The target is YhjD: MTRLSRIQLQMMEQAIFLPMVISILNRDLAHLKEHQPFKLNEPYIQLVTFTLKEAQKELYQLKQDLRKEKMKVQQIEHDEGFTTYLFVMDGYEEKHKYFNPRIRHRVEELLTYYFLHQEK

The starting binder is: MSRQQAAALFLLMRRYVFEIKNADDEGARREAIKDAKKEFKRVFKEYGSDVDDEELDRIVEYFMS

The two are predicted to dock like this:
Amino acid sequence: MTRLSRIQLQMMEQAIFLPMVISILNRDLAHLKEHQPFKLNEPYIQLVTFTLKEAQKELYQLKQDLRKEKMKVQQIEHDEGFTTYLFVMDGYEEKHKYFNPRIRHRVEELLTYYFLHQEK
Amino acid sequence: MSRQQAAALFLLMRRYVFEIKNADDEGARREAIKDAKKEFKRVFKEYGSDVDDEELDRIVEYFMS
Repeated sequence: MTRLSRIQLQMMEQAIFLPMVISILNRDLAHLKEHQPFKLNEPYIQLVTFTLKEAQKELYQLKQDLRKEKMKVQQIEHDEGFTTYLFVMDGYEEKHKYFNPRIRHRVEELLTYYFLHQEK
Repeated sequence: MSRQQAAALFLLMRRYVFEIKNADDEGARREAIKDAKKEFKRVFKEYGSDVDDEELDRIVEYFMS
């Protein structure tokens, strides 16, 4: 049972998933530029570049919000099936264990969101 | 190609490559690759582009990496 509010839990989870999305986008951008798999490669470079900028902006804001709330998350254990995170807030800690396929699903949902919900 | 079309294609490609990576054996994997290339070619054509097998192979290889 958690002492975190719904919003606090969402912030902690976003702190887990958003860096993973950014890592994927950085790799995609580097690979697109290096390997040029598409004959017309520029639309994909622009897509990934814009998406990365939006994700980085949101991560910056999230980090500021986490600092204000004296919250942080860190990975403390990882195996083939599960990853365990320590959710830390002012004087209190909780362990949260995630089923790895669920993590992958949440990261894919977030990536999809950023690709499809661009302003232009 | 619009940005929305590029996003849709990129997401489609990721989904199909996920199926290729999770194929149970070599036969299933070859079939998944064949299905992916067929679908990618169809969607590219719908978006006004013709892609040959060499480009499709490079695309699959990219997402597999």

Every structure and outcome here is predicted by computer, and none is measured in an experiment.

What does F18→Y + I59→M do to the starting binder, our first baseline?

Result: The mutant scores below the baseline. Originally, binder F18 in helix 1 has no stable contact, while I59 in helix 3 rests against target F38. The mutant cannot be placed reliably on YhjD, so contacts cannot explain the drop.

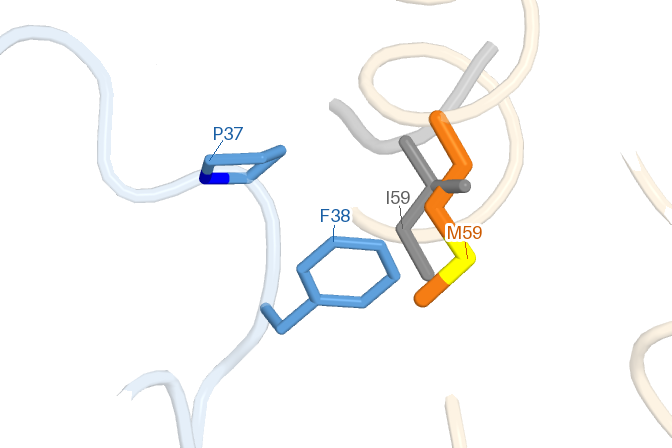
I59→M beside target P37 and F38, with the old side chain gray, the new one orange and target residues blue. Here and below, any dashes link polar atoms that lie close in one sampled model; some don't hold up in repeat predictions, and the text doesn't count them.

What if F18→Y comes with different partners, as Q4→R + A6→H + F18→Y?

Result: This scores above the baseline, and all three substitutions are carried forward. In binder helix 1, H6 extends alanine's contact with target Y44 to P43. Binder Y18 packs against target R104 and forms a hydrogen bond, which phenylalanine's side chain cannot. Binder R4 grazes target L116 and E119, while binder M1 loosens from target Y44. Broader coverage probably helps, though no substitution is tested alone.

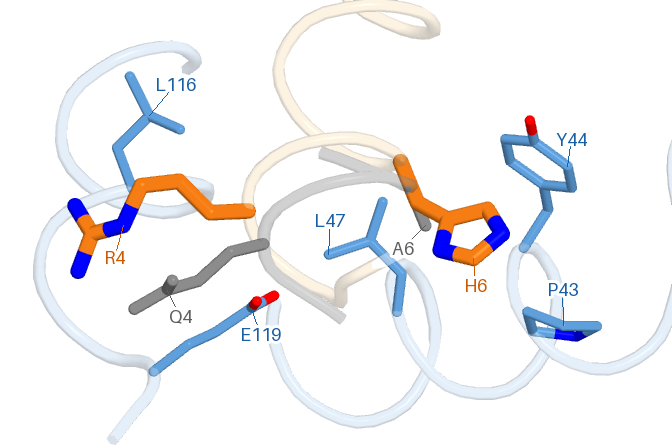
A6→H and Q4→R with target P43, Y44, L47, L116 and E119.

How does R3→T + E55→A + F63→R fare?

Result: It scores far below the baseline, with no dependable placement. Binder R3 and F63 only brush YhjD, but E55 in helix 3 lies against target K39 and hydrogen-bonds to its backbone. Losing that glutamate is a plausible cause.

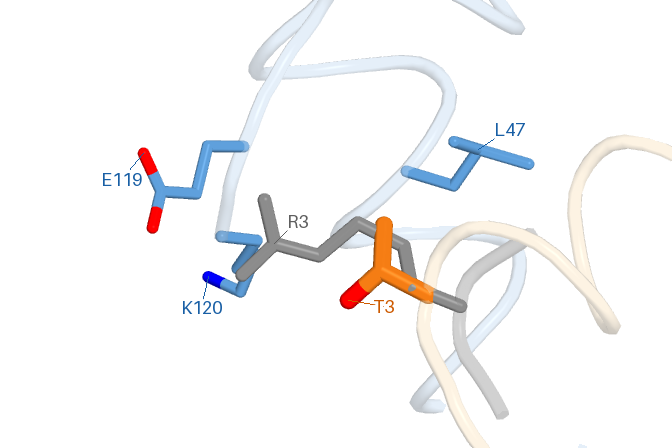
R3→T with target L47, E119 and K120.

What would you expect from M1→Q + R14→P?

Result: The mutant falls far below the baseline, and its position is uncertain. Binder M1 hardly meets the target, whereas R14 forms a salt bridge with target D28. Proline removes that charge and may also disrupt helix 1.

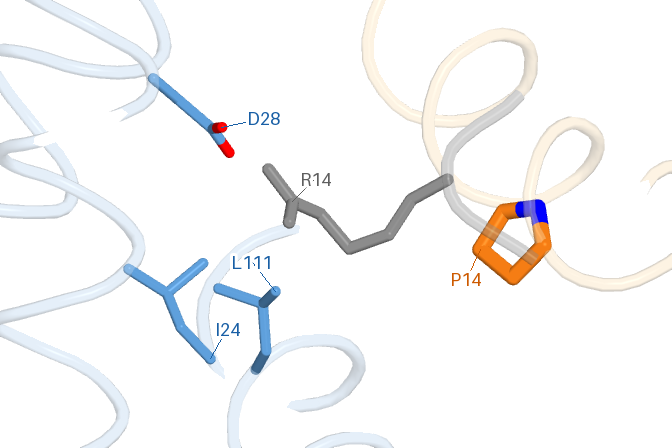
R14→P with target I24, D28 and L111.

Where do three phenylalanines, L11→F + R58→F + Y62→F, take the design?

Result: Below the baseline. Binder L11 nestles among target L111, T112, F115 and L116, but F11 keeps only T112, suggesting a poorer fit. In helix 3, F58 settles against target P37, and F62 retains its packing but loses the hydrogen bond to target D28's backbone. Binder Y18's bond to target R104 also goes, and gains elsewhere apparently do not compensate.

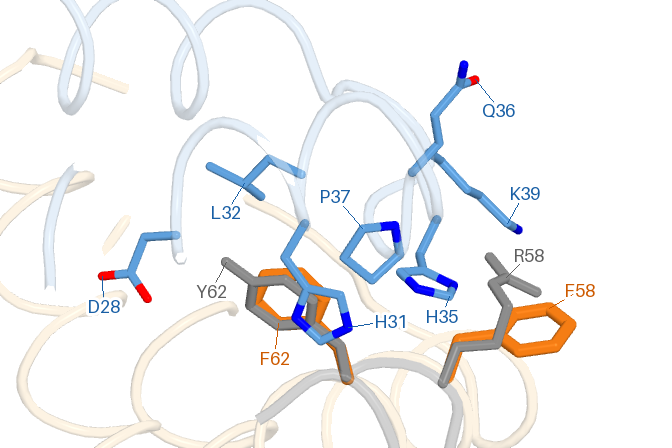
Y62→F and R58→F with target D28, H31, L32, H35, Q36, P37 and K39.

What happens with R3→H + L9→N + Y18→S in helix 1?

Result: The mutant scores below the baseline. Binder H3 sits more firmly on target L47, and position 9 still skims target Y44. Serine at 18 gives up tyrosine's packing and hydrogen bond with target R104, which may outweigh the gains.

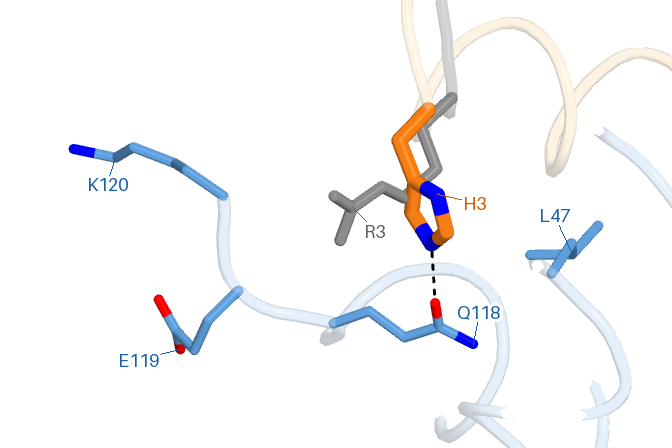
R3→H with target L47, Q118, E119 and K120.

How about R3→E + I59→M?

Result: This pair lands far below the baseline, even though binder E3 gains a salt bridge with target K120. Binder M59 keeps target F38 but loses P37, and binder Y62 shifts from target D28, H31 and L32 toward H35. Either the charge reversal or the rearrangement could contribute; the contacts do not settle it.

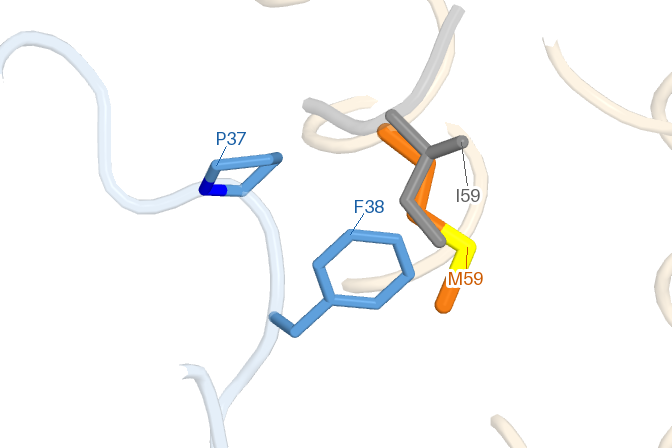
I59→M with target P37 and F38.

What follows from R14→I + Y62→L + F63→Y?

Result: It comes in far below the baseline, without a trustworthy docked arrangement. Isoleucine cannot replace binder R14's salt bridge to target D28, and leucine lacks the ring that binder Y62 lays against target H31, L32 and P37. Binder F63 has little contact to lose. Both mutants lacking R14 drop steeply, hinting that its charge matters.

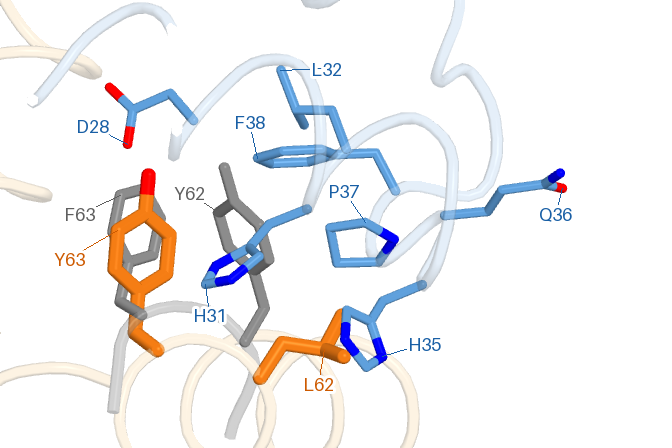
Y62→L and F63→Y, overlaid on the earlier design's pose, with target D28, H31, L32, H35, Q36, P37 and F38.

And the helix 3 neighbors, I59→M + V60→A?

Result: They score far above the baseline, and both are kept. Binder M59 again holds target F38 without P37, and position 60 has no lasting contact before or after. Elsewhere, binder R3 gains a hydrogen bond to target Q118, binder R4 bonds to target L116's backbone, and binder M13 reaches target P37, although binder Y62 loses its bond to target D28. Since I59→M also appears in two losing mutants, context matters: perhaps the smaller alanine lets the helices settle differently.

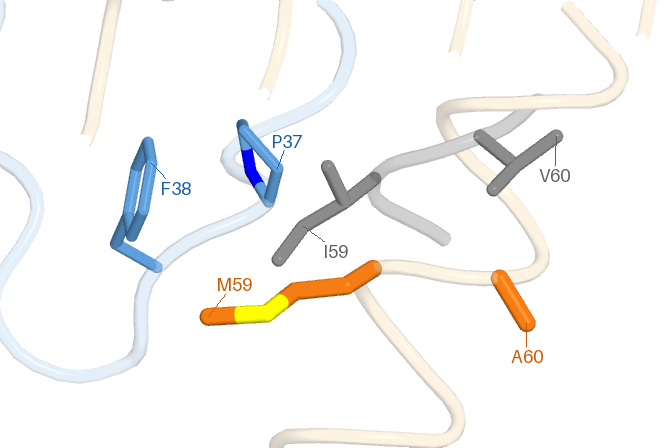
I59→M and V60→A with target P37 and F38.

What does R4→N + F44→V do?

Result: The design drops far below the new baseline. Binder N4 only grazes target L116, losing arginine's packing and backbone hydrogen bond. In helix 2, V44 loses phenylalanine's contact with target F38, and binder M13 also leaves target P37 and F38. Shorter side chains seem to loosen two separate patches.

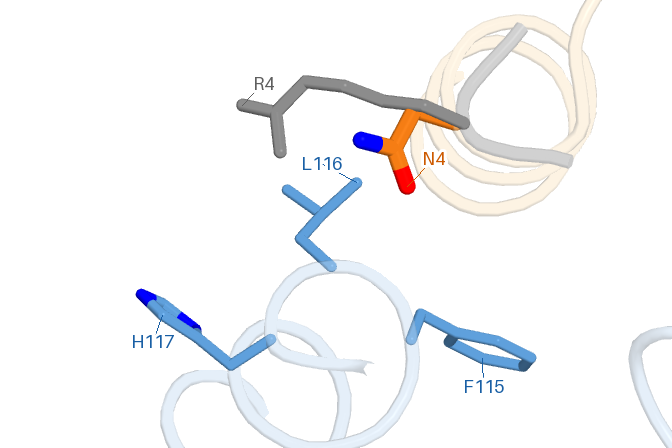
R4→N with target F115, L116 and H117.

How does the binder respond to F10→K + S65→Y?

Result: It scores far below the baseline, and no convincing complex emerges. Binder F10 sits among target D28, L32, Y44, V48 and F115, a mostly hydrophobic patch where burying lysine's charge is probably costly. Replacing the terminal S65 may also disturb its hydrogen bond to target H31.

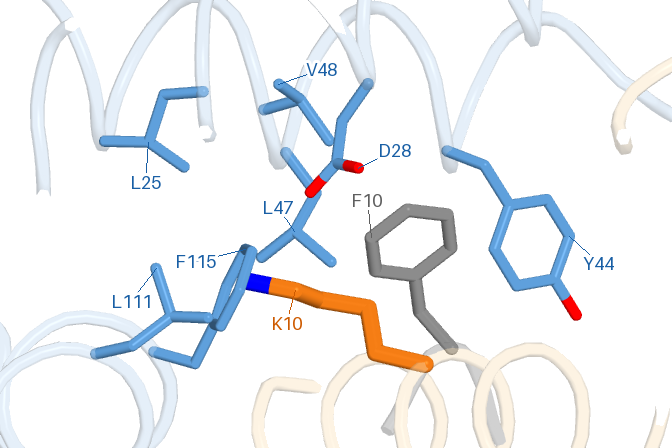
F10→K, overlaid on the earlier design's pose, with target L25, D28, Y44, L47, V48, L111 and F115.

What about D52→W + E55→I?

Result: This mutant ends up far below the baseline, its placement unresolved. Both original residues engage target K39, loop residue D52 through a salt bridge and E55 through packing and a backbone hydrogen bond. Hydrophobic replacements offer that lysine no countercharge, a likely reason for the loss.

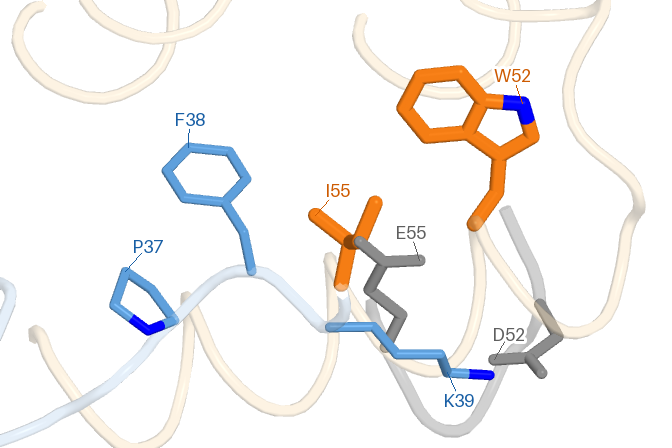
E55→I and D52→W, overlaid on the earlier design's pose, with target P37, F38 and K39.

Where would you place H6→I + F40→M?

Result: Far below the baseline, with no reliable binding geometry. Binder H6 lies against target P43 and Y44, where branched isoleucine may fit less well than a flat ring. Binder F40 scarcely reaches target F38, but could support the binder's own fold. Their effects cannot be separated.

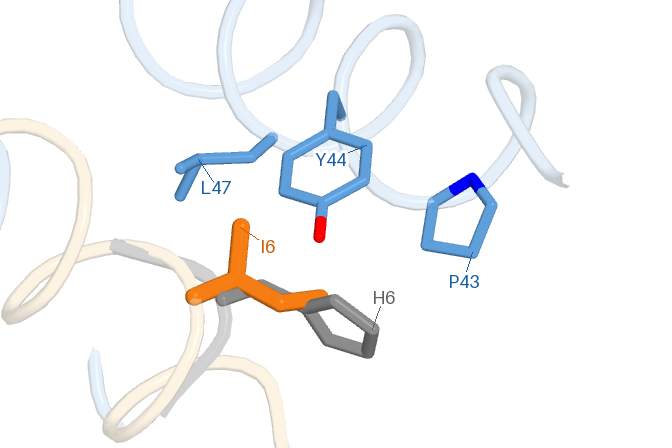
H6→I with target P43, Y44 and L47.

What comes of A8→K + M13→L in helix 1?

Result: The mutant scores above the baseline and replaces it. Binder K8 lightly touches target L116, where alanine has no regular contact. Binder L13 preserves methionine's packing against target P37 and F38, and binder M59 now reaches that proline too. The less flexible leucine may seat this target loop better, though either substitution could be responsible.

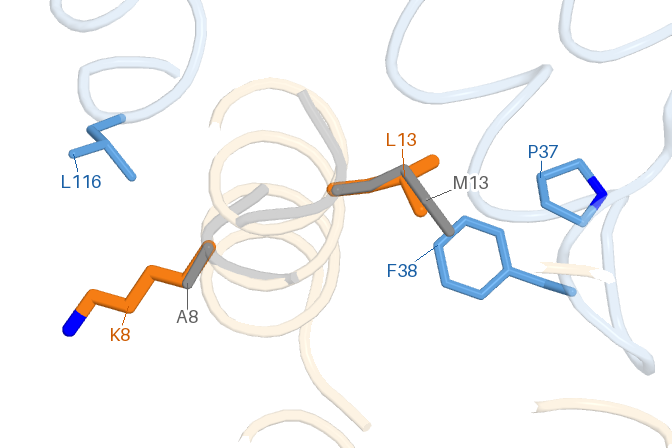
M13→L and A8→K with target P37, F38 and L116.

How does D25→S + A28→E compare?

Result: It scores about level with the baseline, which stays. Binder position 25, in a loop, and position 28, in helix 2, make no persistent target contact in either form, consistent with the neutral outcome.

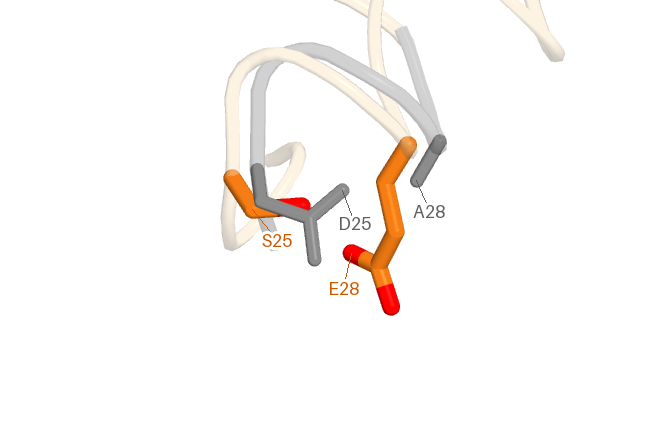
D25→S and A28→E, with no target residue near enough to draw.

What is the effect of A36→M + E61→K?

Result: The pair scores below the baseline. Neither binder position, in helices 2 and 3 respectively, engages YhjD before or after, yet binder S65 loses its packing against target H35. The cause is presumably indirect.

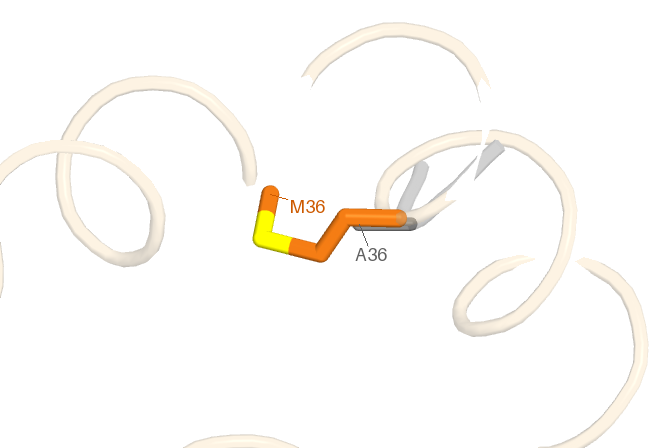
A36→M, with no target residue near enough to draw.

The best design overall carries Q4→R + A6→H + A8→K + M13→L + F18→Y + I59→M + V60→A. It scores far above the start, and its interface is predicted with confidence.

Its sequence is: MSRRQHAKLFLLLRRYVYEIKNADDEGARREAIKDAKKEFKRVFKEYGSDVDDEELDRMAEYFMS

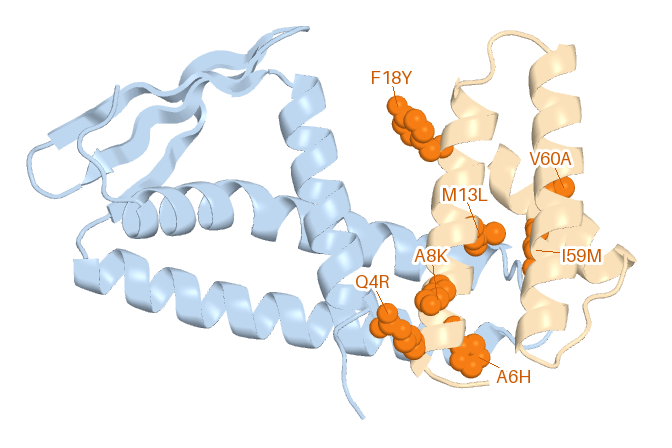
The final complex, with the target pale blue, the binder pale orange and side chains that differ from the start as orange spheres.

So what does YhjD want from a binder? The predictions favor a hydrophobic face on helix 1: small A7 against target L47 and F115, aromatic F10 against target L32, V48 and F115, and aliphatic L11 against target T112, F115 and L116. They also favor nonpolar binder L13, F44 and M59 around the target loop bearing P37 and F38, with binder Y62's ring beside target H31 and H35.

Around these patches, the favored side chains are polar. Binder R14 pairs with target D28 and E108, acidic binder D52 and E55 hold target K39, and binder R3 and R4 reach target Q118 and L116. Binder H6 covers target P43 and Y44. Binder Y18 is retained, although its contact with target R104 is not among the final design's main ones.

The predictions argue against proline in helix 1, charge at binder position 10, removing the partners of target D28 and K39, and shortening binder R4 and F44. Because every mutant combines substitutions, each of these preferences remains an inference.